Single changes to a minibinder against a Chitinophaga response regulator receiver domain-containing protein

Target sequence: MVTWQRKPYNILWVDDDPFFLHWIIPQITTTCFIIQTFEDAPTALAHLKRVHPDIVLTNLVMPHMSGLEMIAAIRCQDPHIPIVVVSNRFQDEERQAAFKAGANSFLSKAGINGEAIMTGIRPYLGQ

Starting binder, 64 residues: MKRYRLLIWIQSGKDDEEQEKVIEKVRELITLMFESEDEEEREKYLEEIKKLLKGKNFKYKVED

Structure prediction before any mutation:
């Protein structure tokens, strides 16, 4: 049997803003995605102990556990999984903190759309 | 043969074992669907995926 279409990418996306997710996710239409969203980092981390996604997208400012704390926790388990920050916070200090914690890239929510998400994550999806 | 774009969005809660079983079945069906050479068989798999995801955010597009 010849496979002529790529298998779906598994995206884990942590963001406590349901309005942003409802607005942005329908715009991501390039190929086949299974996107699992979590409203908090502790629940997402528990899931990551059992399931290895192709990429992690995360906000920085969230209740209970920050995105920076989550990124550091992920890196304790997995030094290689792609992590892309998607956040309204985009000052140099916050971007540098995200990279120091182990993020691979940082996307600002300012003016973001589905195409910008795809452009930002494509380098980290298995080519 | 038609090309399918599937966007499956799962809003995950704590320790939802039933939801994870559905996700695993959906992955299996997508694999079978993309490996199939028969358009009728592919449409059957797509309908099974739609049935499993009823009431959840699921969008798809079909392109020639």
């Amino acid at each position: 049997m010849v496979t002529w279409q790529r298998k779906p990418y598994n995206i884990l996306w942590v963001d406590d803003d349901p309005f942003f997710l409802h607005w942005i996710i329908p715009q991501i239409t390039t190929t086949c995605f299974i996107i699992q969203t979590f409203e908090d980092a502790p629940t997402a981390l528990a899931h990551l102990k059992r399931v290895h996604p192709d990429i992690v997208l995360t906000n920085l400012v969230m209740p209970h556990m920050s995105g920076l704390e989550m990124i550091a926790a992920i890196r304790c388990q997995d030094p290689h999984i792609p992590i892309v920050v998607v956040s309204n916070r985009f000052q140099d200090e916050e971007r540098q903190a995200a990279f120091k914690a182990g993020a691979n890239s940082f996307l600002s929510k300012a003016g973001i759309n589905g195409e910008a998400i795809m452009t930002g994550i494509r380098p980290y999806l298995g080519q | 043969m038609k090309r399918y774009r599937l966007l499956i969005w799962i809003q995950s809660g704590k320790d939802d074992e039933e939801q994870e079983k559905v996700i695993e079945k959906v992955r299996e069906l997508i694999t079978l669907m993309f490996e199939s050479e028969d358009e009728e068989e592919r449409e059957k798999y797509l309908e099974e995926i739609k049935k499993l995801l009823k009431g959840k955010n699921f969008k798809y597009k079909v392109e020639d």

The site centers on a target strand running from C32 to F38. The binder's first strand pairs with it through backbone hydrogen bonds, while its first helix lies over target P8, N10, I34 and Q36. Across the paired strands, binder L7 and W9 reach a target helix around I25. All structures are computed, and every gain or loss in binding is a prediction rather than a measurement. Each trial makes one change to the parent, the best design up to that point.

The first trial is R27->M, in the binder's first helix, where the arginine hydrogen-bonds to target N10 and rests on I34. The expected effect is neutral. Methionine keeps the I34 contact but not the hydrogen bond. Binder S12 and E20 also lose their bonds to target Q36, while E20 gains a salt bridge to target R50. Either these shifts balance or the N10 bond contributes little.

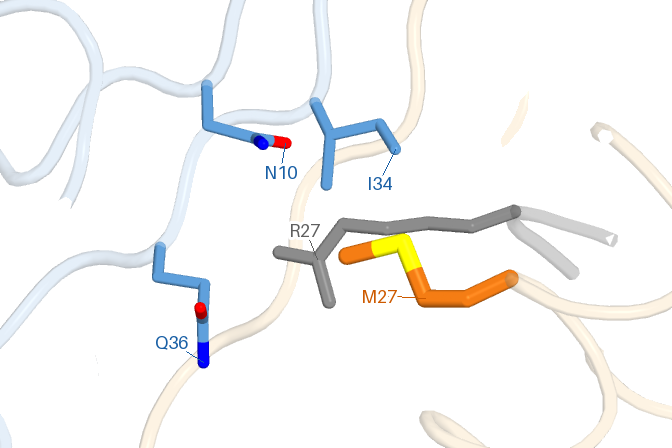
Binder R27->M beside target N10, I34 and Q36, with the old side chain in gray, the new one in orange and target residues in blue. Each close-up shows one of several predicted models, with close polar atoms joined by dashes; the text counts only contacts that most of the models share.

T31->W enlarges a residue on the same binder helix that has no steady contact with the target. It is expected neither to help nor to hurt. The tryptophan reaches target K7, but a ring against a flexible loop lysine probably buries too little to matter.

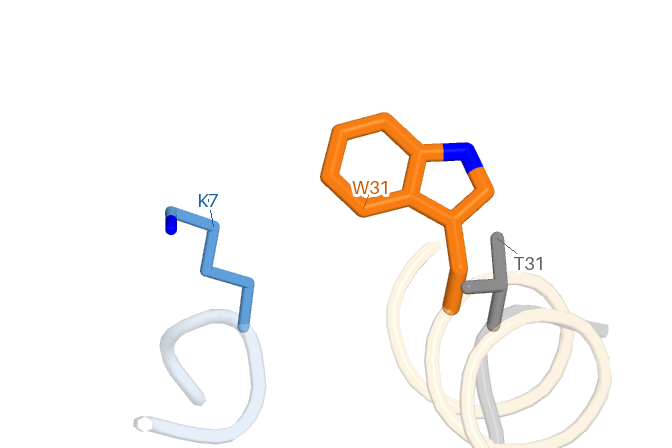
Binder T31->W with target K7.

R27->S replaces the binder arginine that meets target N10 and I34 with a small polar residue. Predicted binding stays about level. Serine only grazes target P8, N10 and I34, which, together with the methionine result, suggests that this parent does not depend on a long or charged side chain here.

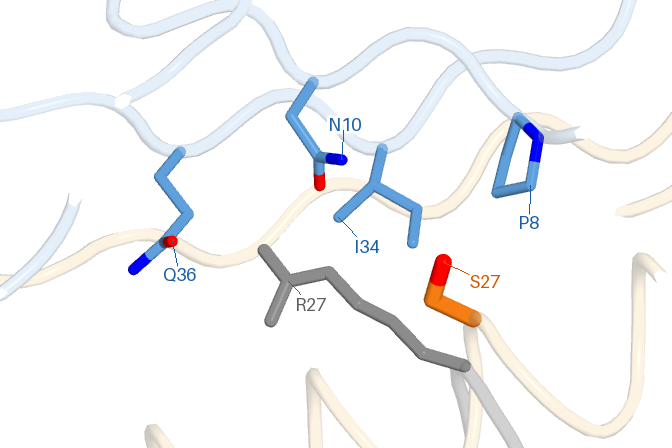
Binder R27->S with target P8, N10, I34 and Q36.

L6->D falls in the binder's pairing strand, where leucine lies against target C32 and its backbone bonds to F33. This change is expected to hurt. The model gives no reliable placement for the binder, so new contacts cannot be read. A plausible cause is the cost of burying a charge beside the cysteine, compounded by aspartate's poor fit to strands.

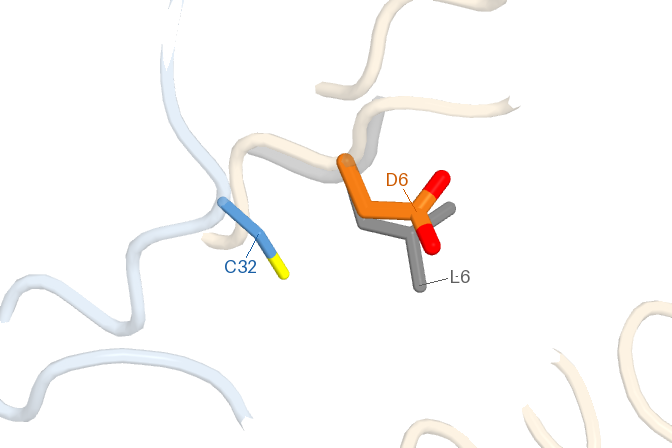
Binder L6->D with target C32.

Just beyond that strand, binder S12 hydrogen-bonds to target Q36, pairs with the T37 backbone and touches F38. With S12->Y, little difference is expected. Tyrosine preserves these interactions and extends to target H47, while binder E20 loses its bond to Q36. The position seems to have room for a ring without profiting from one.

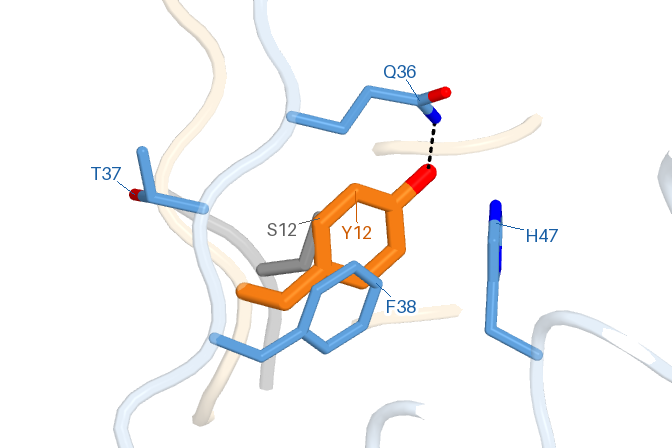
Binder S12->Y with target Q36, T37, F38 and H47.

F34->D puts a charge near the end of the binder's first helix, where phenylalanine covers target Q5, R6 and C32. The prediction is essentially unchanged. Aspartate retains only the R6 contact, and several hydrogen bonds shift elsewhere. This edge of the site is probably exposed enough to accept a charge, particularly beside an arginine.

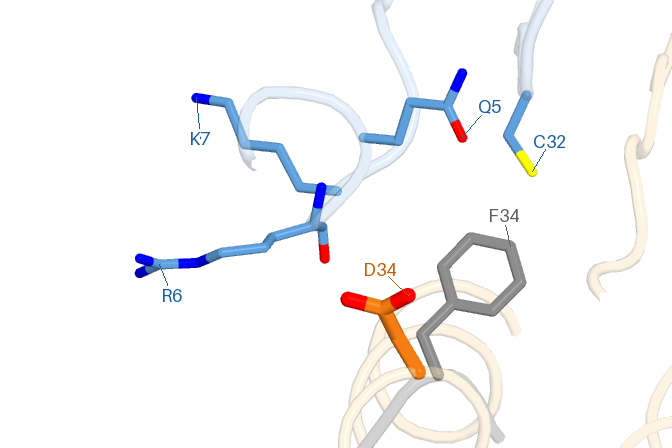
Binder F34->D with target Q5, R6, K7 and C32.

L6->V shortens the binder leucine that sits on target C32. No appreciable effect is expected. Valine keeps both that contact and the backbone bond to target F33. Set against aspartate, it suggests that a nonpolar, strand-compatible side chain matters more than its exact length.

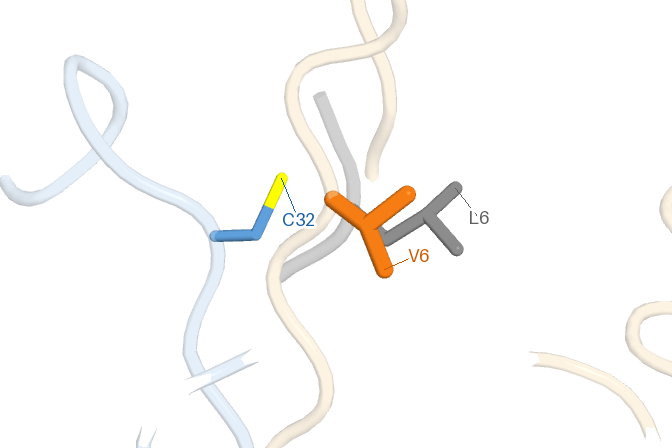
Binder L6->V with target C32.

E37->V alters a binder loop residue that touches target M1. It too is expected to leave binding much as it is. Valine makes no lasting contact, and the target's chain end, which is likely mobile, seems to offer little to lose.

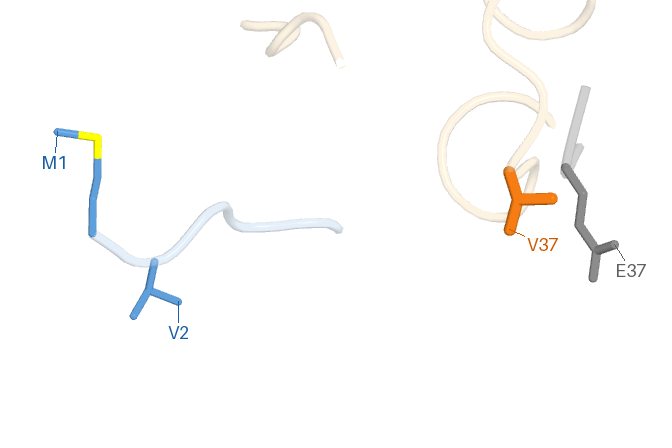
Binder E37->V with target M1 and V2.

I23->L moves the branch point of a side chain in the binder's first helix that leans on target Q36. The change is expected to help greatly, and this design becomes the parent. Leucine still contacts Q36, and binder I30 now reaches target C32, while binder R42 loses a hydrogen bond to target Q5. These small differences do not explain so large a gain. Leucine suits helices better than isoleucine does and may seat this one more snugly over the target strand.

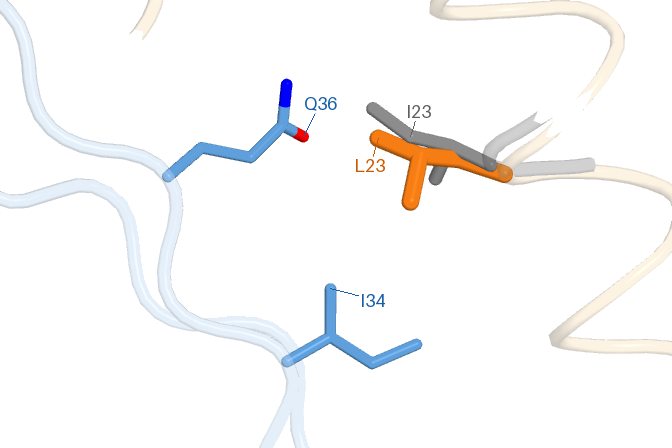
Binder I23->L with target I34 and Q36.

In the new parent, binder E20 hydrogen-bonds to target Q36 and touches H47. The next trial, E20->Y, is expected to hurt. Tyrosine bonds to H47 and lies against target R50, but gives up Q36, and binder I30 parts from target C32. The Q36 bond was lost harmlessly in earlier trials, so the likelier causes are a ring that displaces the helix or the removal of negative charge near R50.

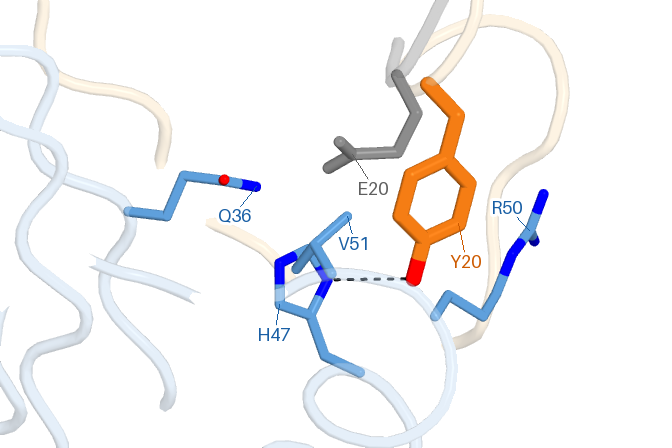
Binder E20->Y with target Q36, H47, R50 and V51.

Q11->V changes the last residue of the binder's pairing strand, which only brushes target H22 and T37. Although valine generally favors strands, here it is expected to hurt. It remains in marginal contact with T37 and nothing else shifts, so the contacts give no clear reason. A longer, polar side chain may suit this strand end better.

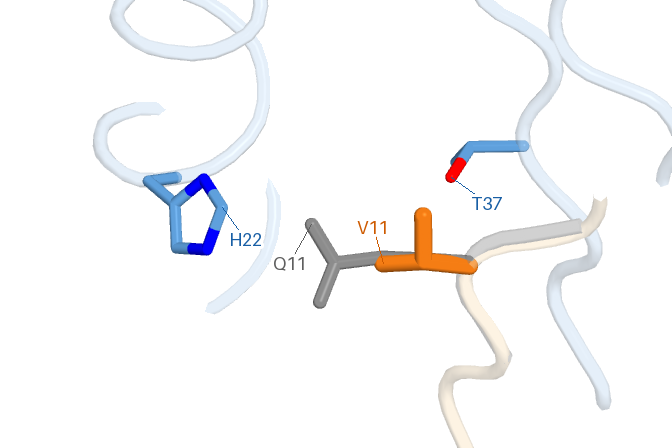
Binder Q11->V with target H22 and T37.

I8->F sits in the middle of the pairing, where the binder backbone bonds to target F33 and I35 and the side chain meets I34. The substitution is expected to hurt badly. All three interactions survive, and binder I30 now touches target I34 too. No lost contact accounts for the result, but the ring may crowd the space between the binder's strand and helix.

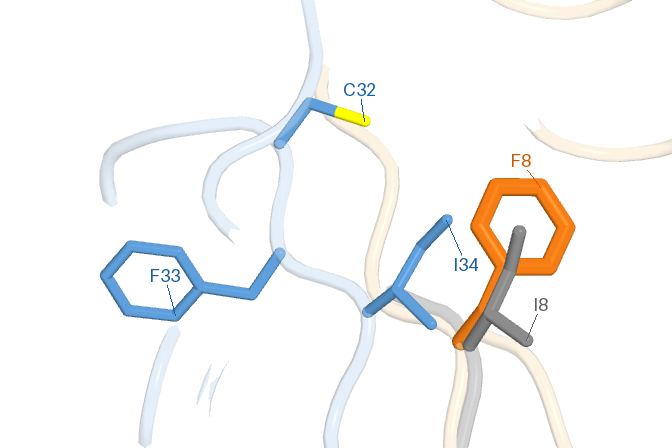
Binder I8->F with target C32, F33 and I34.

I30->L swaps isomers in the binder's first helix, at a residue lodged against target P8 and C32. The expectation is that it hurts considerably. Leucine keeps P8 but trades C32 for I34, and binder E20 and R27 lose packing against target H47 and N10, respectively. The swap that helped at binder position 23 thus appears to misalign the helix here, suggesting that local shape outweighs helix preference.

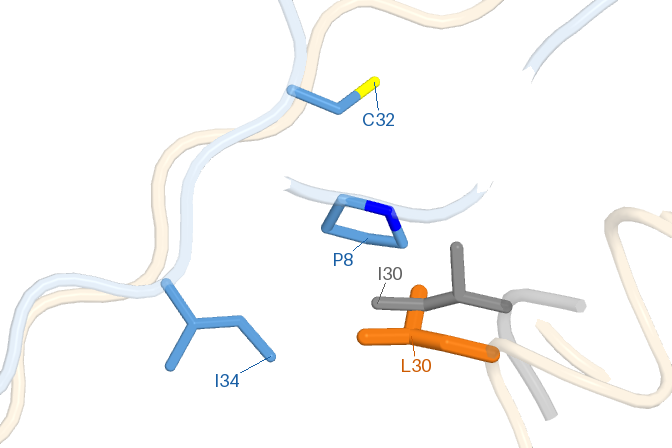
Binder I30->L with target P8, C32 and I34.

Binder W9 reaches from the pairing strand to target L21, H22 and I25, and both touches and hydrogen-bonds to T37. W9->F is expected to hurt a great deal. Phenylalanine touches the same four residues but has no ring nitrogen to donate the bond. That loss may contribute, as may the smaller ring's poorer coverage of the target helix.

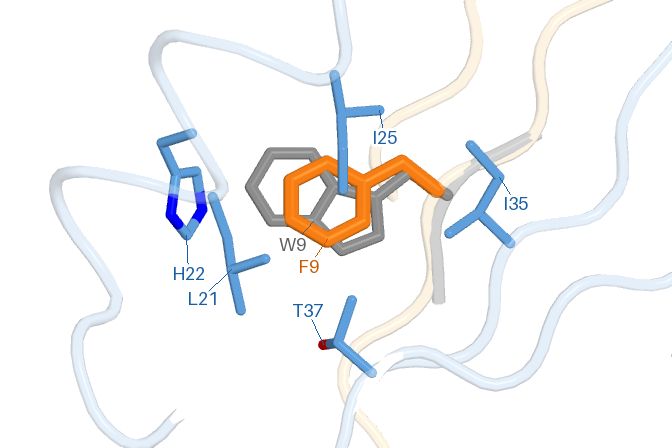
Binder W9->F with target L21, H22, I25, I35 and T37.

E35->M removes a charge at the end of the binder's first helix, at a position with no steady target contact. This is expected to help, and it is carried forward with I23->L as the new parent. Methionine makes no steady contact either, so the effect is presumably indirect. Binder R5 gains target T31, and binder W9 shifts from target L21 and H22 toward P26 and I35. W9 also gives up its T37 hydrogen bond, which suggests that the tryptophan's size matters more than that bond.

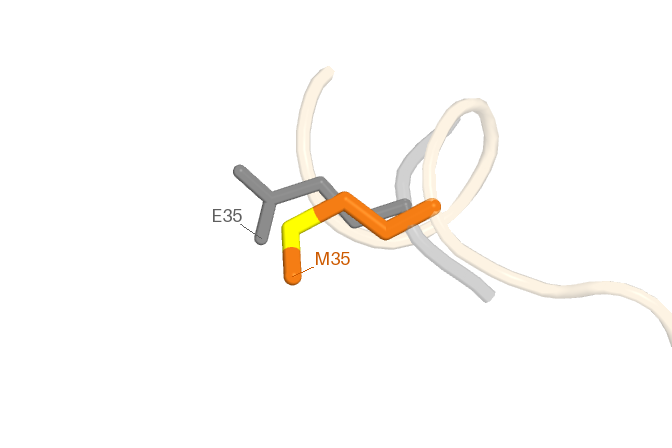
Binder E35->M, with no target residue near enough to be drawn.

E20->F again replaces the binder glutamate that bonds to target Q36 and touches H47. Relative to the current parent, it is expected to hurt. The ring moves to target R50 and V51, and binder L6 loses a backbone bond to target T31. With both aromatics faring worse, the position appears to prefer a flexible acid among these polar and basic neighbors.

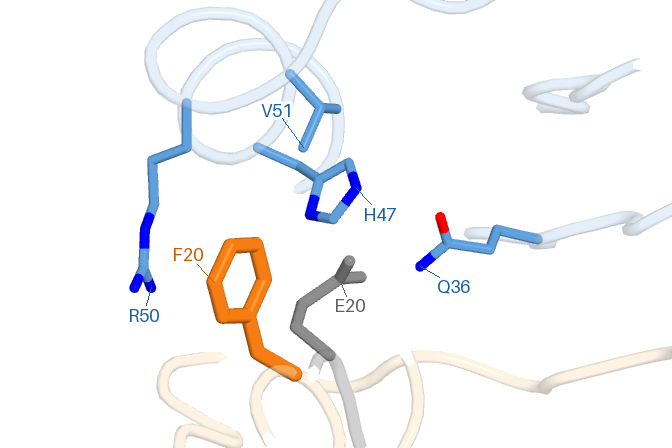
Binder E20->F with target Q36, H47, R50 and V51.

L6->Q introduces an uncharged polar side chain where the binder leucine contacts target C32 and now pairs with the backbones of both T31 and F33. The change is expected to hurt severely, and the binder's position on the target becomes uncertain. Since glutamine and aspartate are both disfavored while valine is tolerated, the likely problem is polarity beside C32, with or without charge.

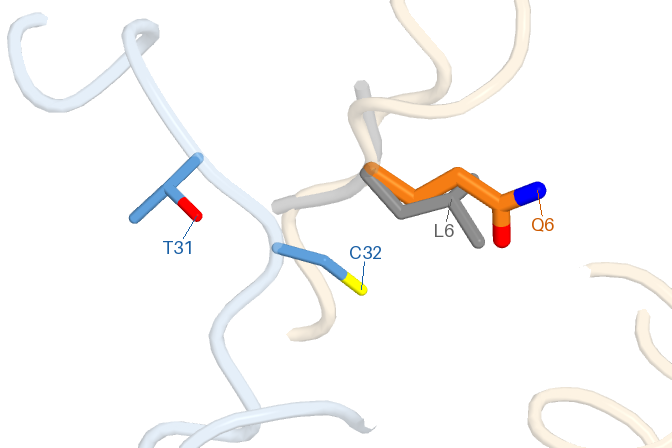
Binder L6->Q with target T31 and C32.

I30->A trims the binder side chain that spans target P8 and C32. This is expected to hurt. Alanine holds only P8, binder L23 loses contact with target I34, and binder Q19 loses a bond to target Q36. Both replacements at position 30 give up C32, consistent with isoleucine having the right shape to bridge the two target residues.

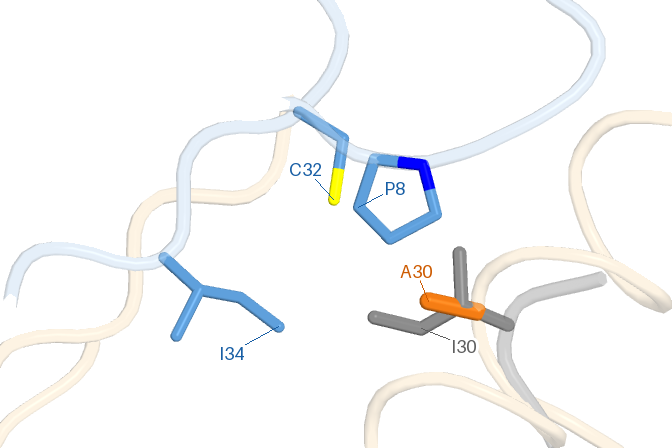
Binder I30->A with target P8, C32 and I34.

The best design overall carries I23->L and E35->M. It is predicted to bind far better than the starting binder, with a confidently modelled interface.

Final binder: MKRYRLLIWIQSGKDDEEQEKVLEKVRELITLMFMSEDEEEREKYLEEIKKLLKGKNFKYKVED

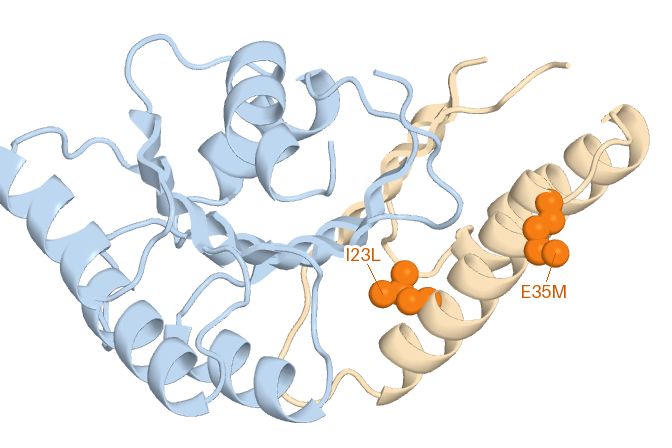
The final complex, with the target in pale blue, the binder in pale orange and the side chains that differ from the start as orange spheres.

The predictions favor a binder that extends the target's sheet, with the backbones of binder residues 6, 8, 10 and 12 bonding along target T31 to T37. On that strand, position 6 needs a nonpolar residue such as leucine or valine against target C32, and position 8 favors isoleucine over a bulkier ring against target I34. Position 9 favors a full-sized tryptophan beside target I25, and position 11 prefers glutamine, which bonds to target E39 in the final model.

On the binder's helix, the predictions favor leucine at 23 over target I34 and Q36, isoleucine at 30 between target P8 and C32, and glutamate at 20 near target Q36 and H47. Methionine at 35 is preferred without steadily touching the target. Binder positions 12, 27, 31, 34 and 37 tolerate the changes tried, though only in the starting design. The changes to avoid are polar residues at binder position 6, aromatics at 8 or 20, a smaller ring at 9, valine at 11, and reshaping or shrinking the side chain at 30.